Client: This site poses a mixed chemical problem. Small and greasy residues on the target's strands (Ala41 to Ala43, Met65 to Met67) want nonpolar cover, yet charged ones sit right beside them: Glu35, Arg39 and Arg68, with Asp54, Glu56 and Asp119 in the loops. Exposed strand backbone also needs hydrogen-bonding partners. The target is a copper-binding protein from Sandaracinus sp., perhaps only one domain of it.
Target sequence: MRALALVLALGSLLACEDDAPAGPDGVYTTRGRVEGVGRTALAIRHEAIPTFRDREGQVSGMGSMAMRFFYPEGLDLEGIEEGDPVELTFEVHWSGEHTLLITAIDELPAETELELAADH
The binder is a 68-residue helical miniprotein, and it is the first current lead.
Starting binder sequence: DLDFLYGVDEEELRENYPEEYEEGKAEFRELLEEMLEDGFSPEFVEGWEDEFVSHFREWLRQKLRRRQ

A model of the two together, with the target as the first chain:
């Protein structure tokens, strides 16, 4: 059981989808700040995503928060470092091994002002 | 609508949803362990422990929505 279940694979799946990959359950573009870099994932604090759909397909929105986004081998991350503002496109795969998967990411100008939620 | 959870502090979440809280905390620790294994620095992972409550609220919000 992978910890990805905490954030977006929340709870056991009641989905009626079969096991075959049918493509992403959602695709979103957002901005954020890179807070950590791993070998297969980035930790990014992203801006709110008001169009975000939950596992049942309803628009739930998502507030600004830090999440782990996986990236595929071969994605060009040149120039992307901790602290960088970025724009990313990611796919949601509720039944996938990697629930949040980056398909495109670009560094934004360093002075870009992001609308990130303060915890307070 | 479950947006009210964003106004509830951690102690109140734990008191009102104790089983969910313990489950969510265990899942979040597993997430942090996976990040360490993936090469995130220990300093980053330690700092990310403070993100548990925001992750738990979203996790709980979606879980309760499915009960409805």
């Amino acid at each position: 059981m992978r910890a990805l279940a905490l954030v977006l694979a929340l709870g056991s799946l009641l989905a009626c989808e079969d096991d075959a990959p049918a493509g992403p359950d959602g695709v979103y573009t957002t901005r954020g700040r890179v807070e950590g870099v791993g070998r297969t994932a980035l930790a990014i604090r992203h801006e709110a995503i008001p169009t975000f759909r939950d596992r049942e397909g309803q628009v739930s929105g998502m507030g600004s928060m830090a999440m782990r986004f996986f990236y595929p081998e071969g994605l060009d991350l040149e120039g992307i470092e901790e602290g960088d503002p970025v724009e990313l496109t990611f796919e949601v795969h509720w039944s996938g091994e990697h629930t949040l998967l980056i398909t495109a990411i670009d560094e934004l100008p360093a002075e870009t002002e992001l609308e990130l939620a303060a915890d307070h | 609508d479950l947006d009210f959870l964003y106004g509830v502090d951690e102690e109140e979440l734990r008191e009102n949803y104790p089983e969910e809280y313990e489950e969510g905390k265990a899942e979040f620790r597993e997430l942090l362990e996976e990040m360490l294994e993936d090469g995130f620095s220990p300093e980053f992972v330690e700092g990310w422990e403070d993100e548990f409550v925001s992750h738990f609220r979203e996790w709980l919000r979606q879980k309760l929505r499915r009960r409805q």

Consultant: Its helix 3, the loop after it and helix 4 do most of the work. Phe40 fills the greasy patch, Asp38 bonds with the strand around Arg39, and Glu34 pairs with Arg68. One caution: the complexes are predicted structures, and every verdict on binding here derives from interface scores computed on them, not from an experiment. Whether any of these designs really binds is unknown.

Client: Take Gly39Val/Phe44Trp/Glu58Leu first. Gly39 is in the loop beside Phe40, while Phe44 and Glu58 are on helix 4. How does this mutant do?

Consultant: It is predicted to weaken binding greatly, so the starting design remains the current lead. In that lead, the binder's Phe44 packs against target Glu35, Gly36 and Ala43, while Gly39 and Glu58 make only light contact. With all three replacements the model no longer settles on a dependable arrangement, so no new contacts can be read. The added bulk may fit poorly, but the three changes can't be separated.

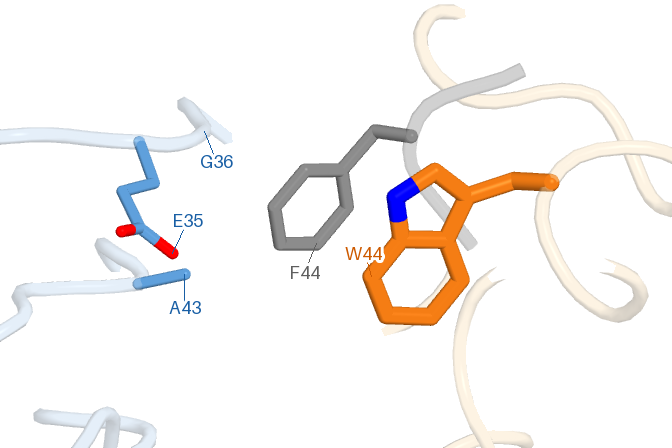
Close-up of Phe44Trp laid onto the earlier design's pose, with the old side chain gray, the new one orange, and target residues Glu35, Gly36 and Ala43 blue. In every panel, a dashed line is a polar contact in that particular model; the discussion ignores those that don't recur across predictions.

Client: Next is Ser54Met/Arg65Ala, both on helix 4. Ser54 grazes target Met65, and Arg65 lies against Ser60. What changes?

Consultant: Very little: the mutant is computed to be neutral, and the lead stays. Met54 packs on target Met65 and Asp119, but Ala65 loses its steady contact, and neighboring Arg61 drops its hydrogen bond to the backbone of Ser60. The binder also shifts in its pose. Perhaps the nonpolar contact gained offsets the polar ones lost.

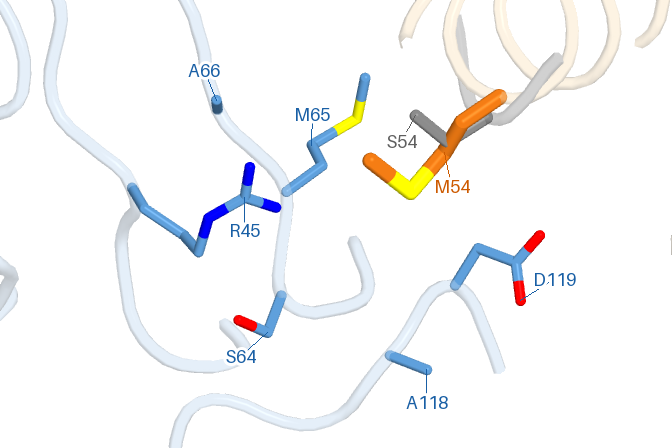
Close-up of Ser54Met, with target residues Arg45, Ser64, Met65, Ala66, Ala118 and Asp119.

Client: What about Glu30Lys/Gly39Leu/Trp59Lys? Glu30 begins near the target's first three residues, and Trp59 packs on Leu10.

Consultant: This mutant is predicted to be very harmful, and it is not carried forward. The modelled complex loses its definition, so the fate of each contact is unknown. Swapping an aromatic side chain for a charged one beside target Leu10 is a plausible part of the problem, though the other two replacements may share the blame.

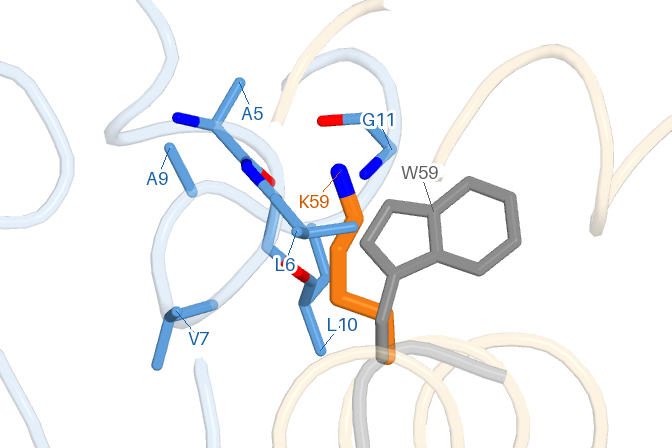
Close-up of Trp59Lys laid onto the earlier design's pose, with target residues Ala5, Leu6, Val7, Ala9, Leu10 and Gly11.

Client: Now Glu30Thr/Phe40Val. Phe40 covers Gly36, Val37, Gly38, Ala41, Leu42 and Ala43 of the target. Can a smaller nonpolar residue hold that patch?

Consultant: Not according to the model: the pair is computed to be plainly unfavorable, and the starting design still leads. Val40 keeps only the packing on Gly36. Thr30 has no steady contact, where Glu30 had a slight one. Binder Tyr6 does gain packing on His120, and Glu51 no longer sits near the like-charged Asp119, but neither rescues the result. Valine is probably too small to cover what phenylalanine covered.

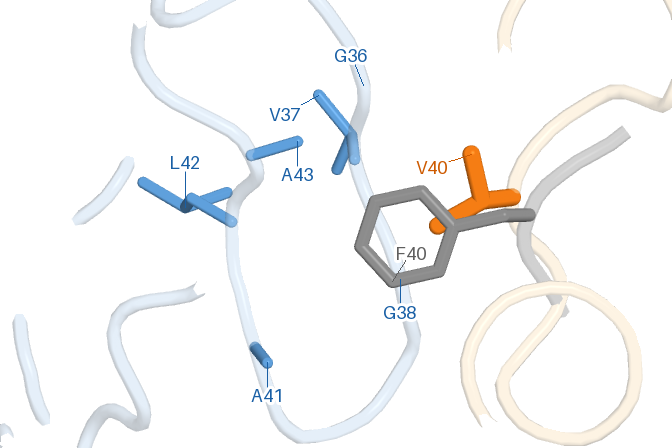
Close-up of Phe40Val, with target residues Gly36, Val37, Gly38, Ala41, Leu42 and Ala43.

Client: Then consider keeping a ring there: Phe40Tyr/Gln62Gly/Arg65Tyr. Gln62 lightly touches Leu8, Phe52 and Trp94, and Arg65 packs on Ser60.

Consultant: Binding is predicted to weaken severely, and the lead is unchanged. No trustworthy arrangement emerges for any of the three new residues. Tyrosine would bring a hydroxyl to a largely nonpolar patch, which may be costly, but glycine within helix 4 and the second tyrosine are equally open to suspicion.

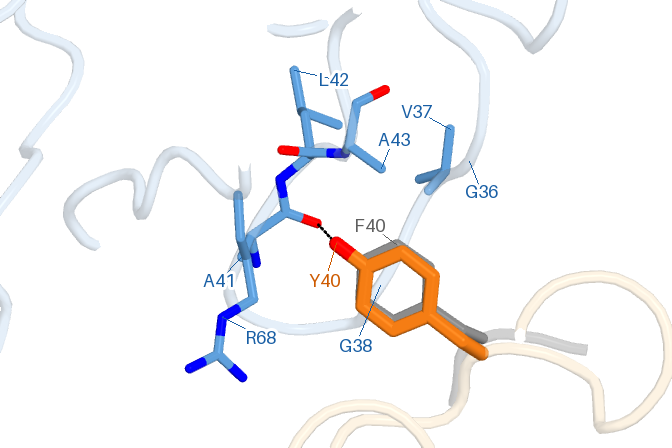
Close-up of Phe40Tyr, with target residues Gly36, Val37, Gly38, Ala41, Leu42, Ala43 and Arg68.

Client: Next comes Glu37Lys/Trp48Phe. Glu37 is on helix 3, and Trp48, on helix 4, packs on Ala43, Ala66 and Met67. What does the smaller ring do?

Consultant: The mutant is predicted to strengthen binding clearly, and it becomes the current lead. Residue 37 bonds to target Arg39 through its own backbone, and that bond survives the switch to lysine. Phe48 still packs on Ala66 but reports fewer contacts than tryptophan did. The contacts therefore don't explain the gain.

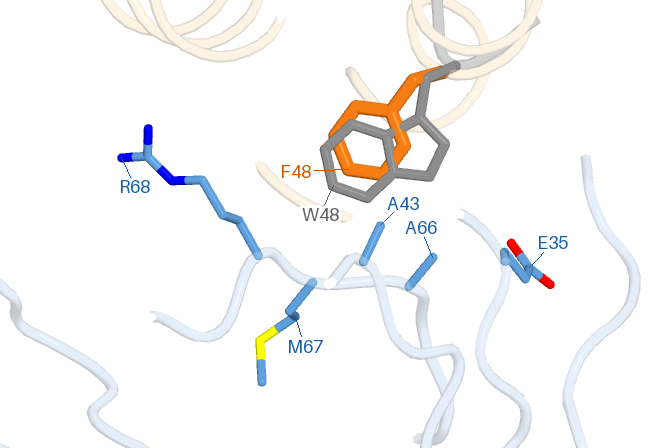
Close-up of Trp48Phe, with target residues Glu35, Ala43, Ala66, Met67 and Arg68.

Client: On that new lead, try Val8Leu/Asp50Lys. Val8 is in a loop without steady target contact, and Asp50, on helix 4, skims Asp119 and His120.

Consultant: This one is computed to be favorable, again by a clear margin, and it takes over as the current lead. Neither new side chain makes a steady contact. Arg61 gains a hydrogen bond to the backbone of Gly61, while Glu51 loses packing on Ala66. Removing a negative charge near target Asp119 may ease repulsion, though Val8Leu could also contribute.

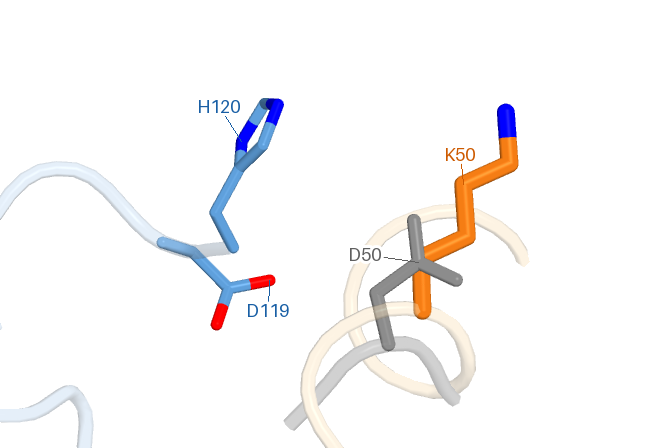
Close-up of Asp50Lys, with target residues Asp119 and His120.

Client: How about Glu33Arg/Arg57Ile/Gln62Arg? Glu33 and Arg57 have no steady contact, while Gln62 now hydrogen-bonds to Ser60.

Consultant: It is predicted to be harmless but no improvement, so the lead stays put. Arg62 gives up the bond to Ser60 and merely brushes Asp54 and Met62. Nearby, Arg66 gains a salt bridge with Glu56, while Arg61 loses its hydrogen bonds to the backbone of Ser60 and Gly61. The polar gains and losses may roughly cancel.

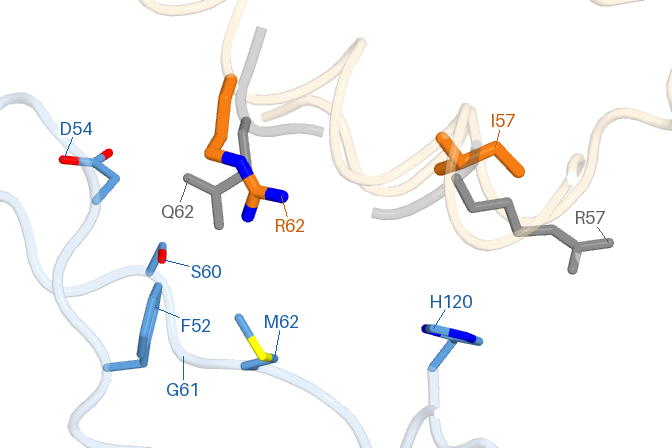
Close-up of Gln62Arg and Arg57Ile, with target residues Phe52, Asp54, Ser60, Gly61, Met62 and His120.

Client: Now Lys37Glu/Glu51Ser/Gln62Met, which returns position 37 to glutamate. Glu51 pairs with target Arg45 but also sits near Glu35.

Consultant: Binding is predicted to strengthen plainly, and this mutant is the new current lead. Glu37 keeps the same backbone bond to Arg39. Ser51 gives up the salt bridge with Arg45 and hydrogen-bonds to Asp119, and Met62 exchanges its bond to Ser60 for packing on Phe52. Asp38 shifts too, gaining a salt bridge with Arg68 while losing some contact with Arg39. Relief from like charges around position 51 may help, but no single replacement can claim the credit.

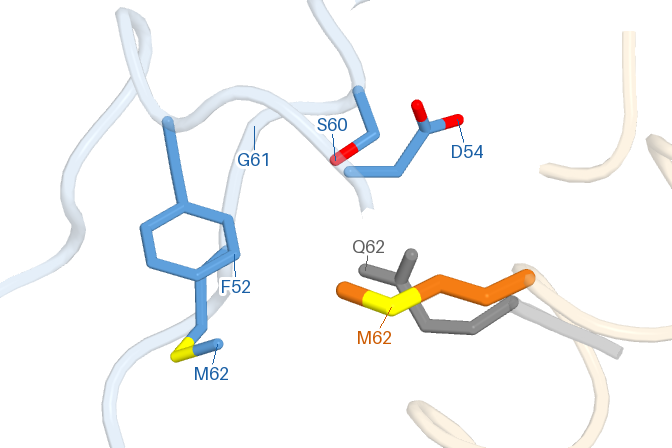
Close-up of Gln62Met, with target residues Phe52, Asp54, Ser60, Gly61 and Met62.

Client: Glu34 and Asp38 both pair with Arg68 in this lead. What follows from Glu34Lys/Asp38Ser/Ser51Pro?

Consultant: A large predicted loss of binding, so the lead is kept. Lys34 only grazes Arg68. Ser38 retains the backbone bonds with Arg39 and Thr40 and hydrogen-bonds to Arg68, but the salt bridge is gone. Pro51 packs on Asp119 without the hydrogen bond that serine made, the pose moves, and Arg65 loses its salt bridge with Asp54. Losing negative charge opposite Arg68 is a likely contributor, although proline within the helix could matter as well.

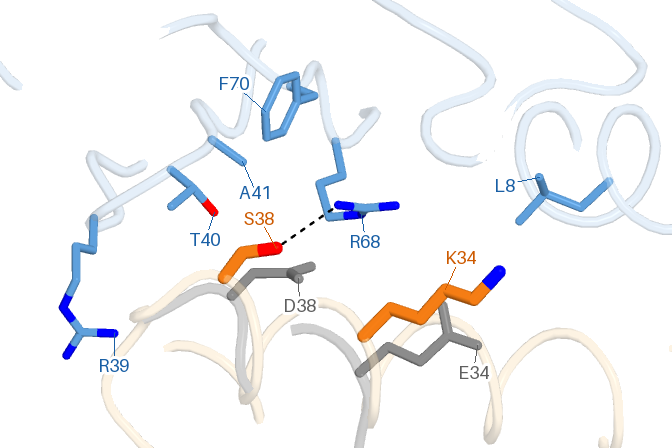
Close-up of Asp38Ser and Glu34Lys, with target residues Leu8, Arg39, Thr40, Ala41, Arg68 and Phe70.

Client: Next is Phe44Ala/Gly47Ser/Arg57Ile, all on helix 4. Phe44 still packs on Glu35, Gly36 and Ala43, and Arg57 grazes His120.

Consultant: The trio is computed to be clearly favorable and becomes the current lead. Ala44 barely reaches Glu35, Gly36 and Glu82, and Ser47 skims Glu35 and Asp119. Ile57, however, packs on His120, and Tyr6 gains a backbone hydrogen bond to that same residue. As the pose shifts, Asp38 trades its salt bridge with Arg68 for fuller contact around Gly38 and Arg39. The new contacts at His120 may outweigh the lost ring, but the replacements are not tested separately.

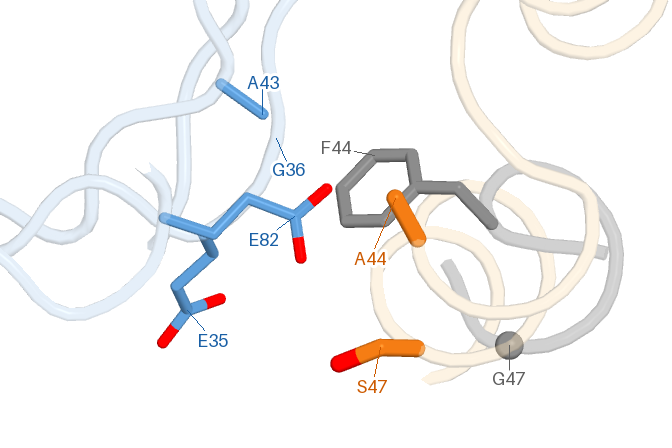
Close-up of Phe44Ala and Gly47Ser, with target residues Glu35, Gly36, Ala43 and Glu82.

Client: Could an aromatic side chain stand in for the charge at position 34? The mutant is Glu34Trp/Val53Leu, and Val53 packs on His120.

Consultant: The model sees no real difference, so the lead remains. Trp34 exchanges the salt bridge with Arg68 for packing on Ala41, Arg68 and Phe70. Leu53 packs on His120 just as valine did, and Glu58 gains packing on Met65. Broad contact by the large ring may compensate for the lost charge pairing.

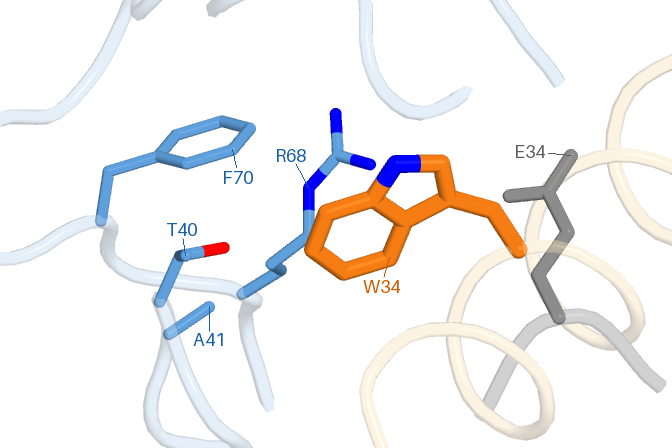
Close-up of Glu34Trp, with target residues Thr40, Ala41, Arg68 and Phe70.

Client: Then Leu8Ala/Ala44Ile/Phe48Tyr. Leu8 lightly touches His120, Ala44 makes slight contacts, and Phe48 packs on Ala43, Ala66, Met67 and Arg68.

Consultant: It is predicted to be very harmful, and it is set aside. On paper there are gains: Ile44 packs on Glu35 and Gly36, and Tyr48 adds hydrogen bonds to the backbone of Ala66, Met67 and Arg68. Against that, Ala8 loses its touch on His120, and Arg65 its salt bridge with Asp54. These contacts don't account for so large a drop.

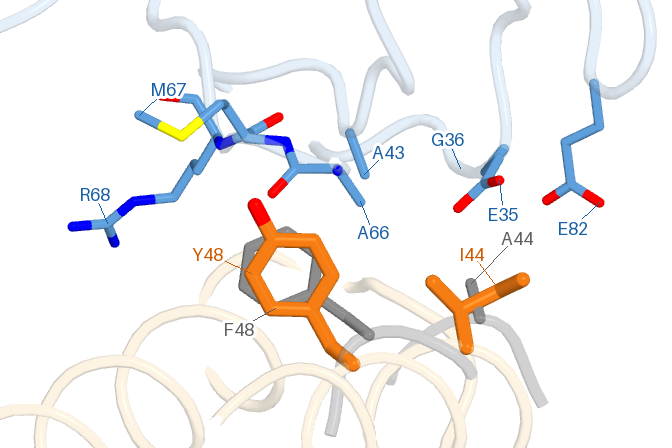
Close-up of Phe48Tyr and Ala44Ile, with target residues Glu35, Gly36, Ala43, Ala66, Met67, Arg68 and Glu82.

Client: What of three positions without steady target contact in the current lead: Gly24His/Glu33Arg/Trp59Glu?

Consultant: Binding is predicted to weaken greatly all the same, and the lead holds. None of the new residues touches the target steadily, yet the pose shifts. Tyr6 loses its backbone bond to His120, Lys50 its packing on Asp119, and Val53 its packing on His120. Ser51 gains a hydrogen bond to Arg45. The harm probably arrives indirectly, but its source among the three is unclear.

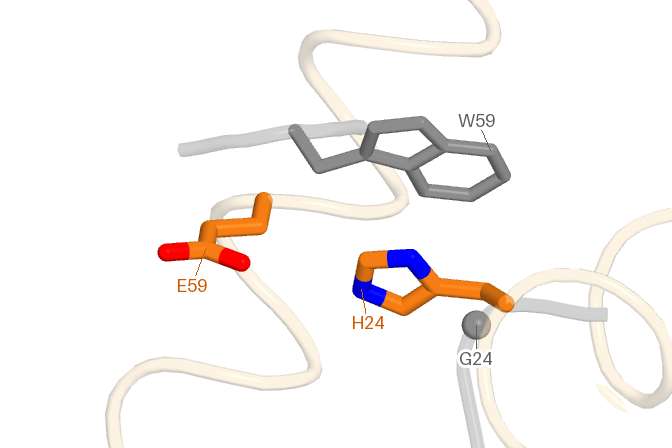
Close-up of Trp59Glu and Gly24His, with no target residue close enough to be drawn.

Client: Now a polar set at the center: Asp38Ser/Phe40Gln/His55Val. His55 packs on Met65 and Met67 and hydrogen-bonds to the backbone of Ala66.

Consultant: The mutant is computed to be highly unfavorable, leaving the lead as it was. Asp38 had bonded extensively with Arg39, Thr40 and Ala41, and Phe40 had covered the patch from Gly36 to Ala43. With all three replaced, the predicted complex is no longer well defined. Putting polar glutamine on a greasy patch is a reasonable suspect, but not an isolated one.

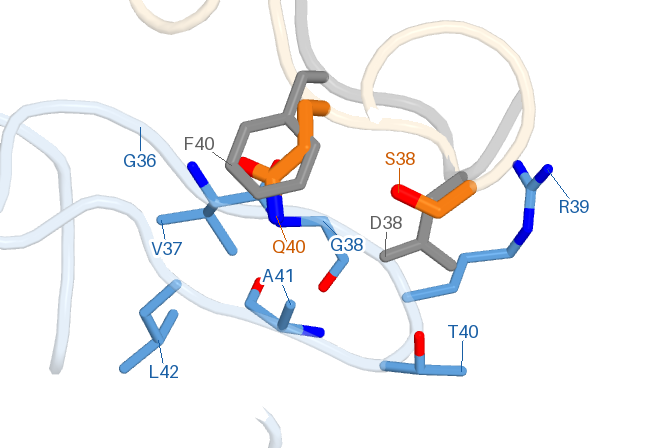
Close-up of Asp38Ser and Phe40Gln laid onto the earlier design's pose, with target residues Gly36, Val37, Gly38, Arg39, Thr40, Ala41 and Leu42.

Client: And Phe4Tyr/Gly24His? Both positions lie away from the target, on helices 1 and 3.

Consultant: These replacements are predicted to be harmless, with no advantage, so nothing is carried forward. Neither residue has a steady target contact before or after, which fits the flat result. Glu58 gains packing on Met65, without a visible benefit.

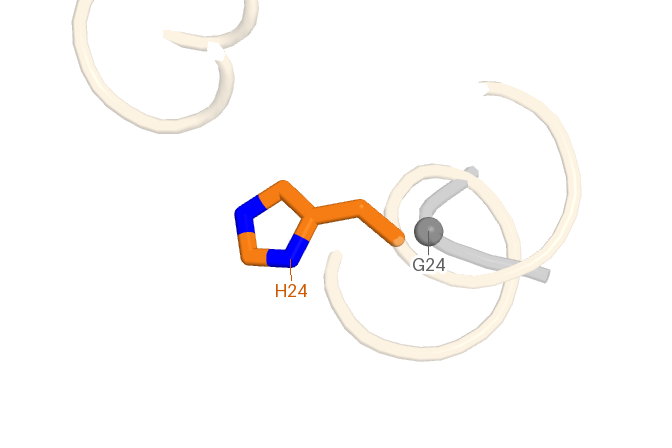
Close-up of Gly24His, with no target residue close enough to be drawn.

Client: Does methionine serve at position 55? The mutant is His55Met/Arg65His, and Arg65 currently forms a salt bridge with Asp54.

Consultant: It is predicted to weaken binding plainly, and the lead stands. Met55 still packs on Met67 but loses both Met65 and the hydrogen bond to the backbone of Ala66. His65 only brushes Asp54. Ser51 gains bonds to Arg45 and Asp119, and Glu58 moves its packing from Met62 to Met65. Losing polar partners at both positions is the likeliest reason.

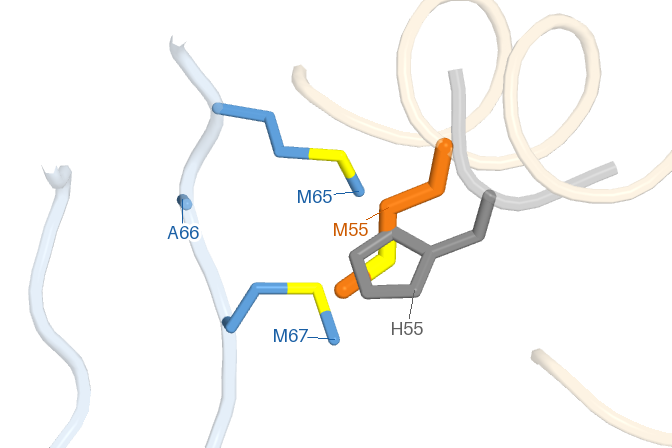
Close-up of His55Met, with target residues Met65, Ala66 and Met67.

Client: How does Phe4Tyr/Asp9Ser fare? Neither residue has a steady contact with the target.

Consultant: It comes out level with the current lead, which is therefore retained. Both positions remain clear of the target, so a neutral prediction is unsurprising.

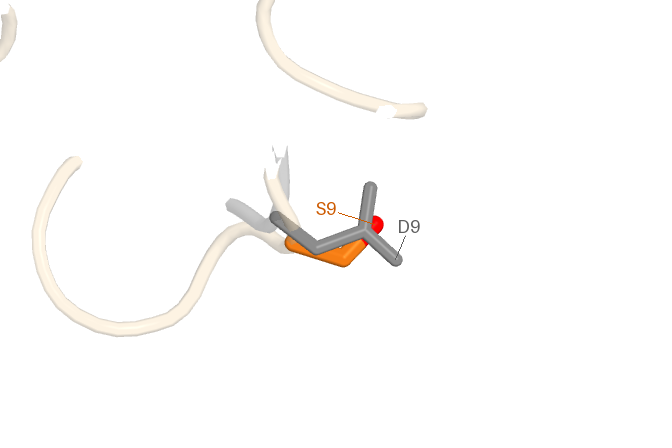
Close-up of Asp9Ser, with no target residue close enough to be drawn.

Client: Which design finishes on top?

Consultant: The mutant that introduced Phe44Ala/Gly47Ser/Arg57Ile, together with the earlier replacements it inherited. It is predicted to bind far more strongly than the starting design, and its modelled interface is confident.
Final binder sequence: DLDFLYGLDEEELRENYPEEYEEGKAEFRELLEEMLEDGFSPEAVESFEKSFVSHFIEWLRMKLRRRQ

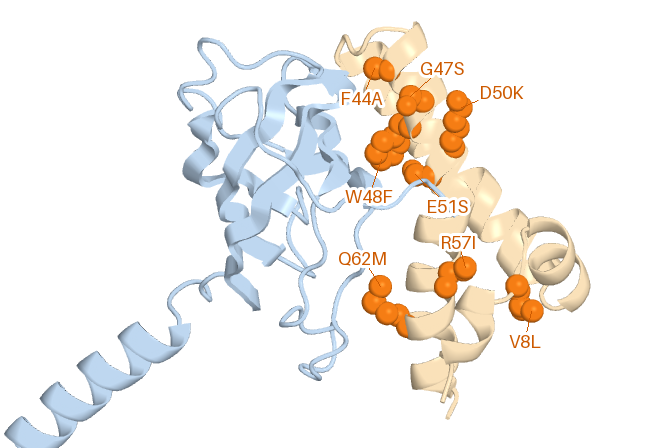
The whole final complex, with the target pale blue, the binder pale orange, and side chains that differ from the start shown as orange spheres.

Client: So what does this target want from a binder?

Consultant: The predictions favor a large, nonpolar ring at position 40, over the patch from Gly36 to Ala43. Valine, tyrosine and glutamine all appear in losing mutants there, though always with companions. At position 48, phenylalanine sits in a favorable pair and tyrosine in a very unfavorable trio.

Beside that patch, keep aspartate at 38, where it bonds with the Arg39 strand; both mutants with serine there fare badly. At 34, glutamate suits Arg68 and tryptophan looks tolerable, while lysine appears only in a losing set. Position 37 works through its backbone, and both glutamate and lysine occur in improved designs.

On helix 4, the evidence favors histidine at 55, which combines packing on the methionines with a hydrogen bond to Ala66. Nonpolar residues at 53 and 57 suit His120. Near Asp119, lysine at 50 and serine at 51 belong to improved designs, so avoiding extra negative charge there seems sensible. Arginines at 65 and 66 can pair with Asp54 and Glu56, though alanine at 65 is tolerated in the starting design.

Be wary of bulk at 39 and 44: valine or leucine at 39, and tryptophan or isoleucine at 44, occur only in losing mutants, whereas alanine at 44 belongs to the best design. Distance from the target is no guarantee of safety either. Changes at 4 and 9 look harmless, but both charged replacements of Trp59 appear in strongly losing sets. Since most replacements are tested together, these are preferences to test one at a time, not settled rules.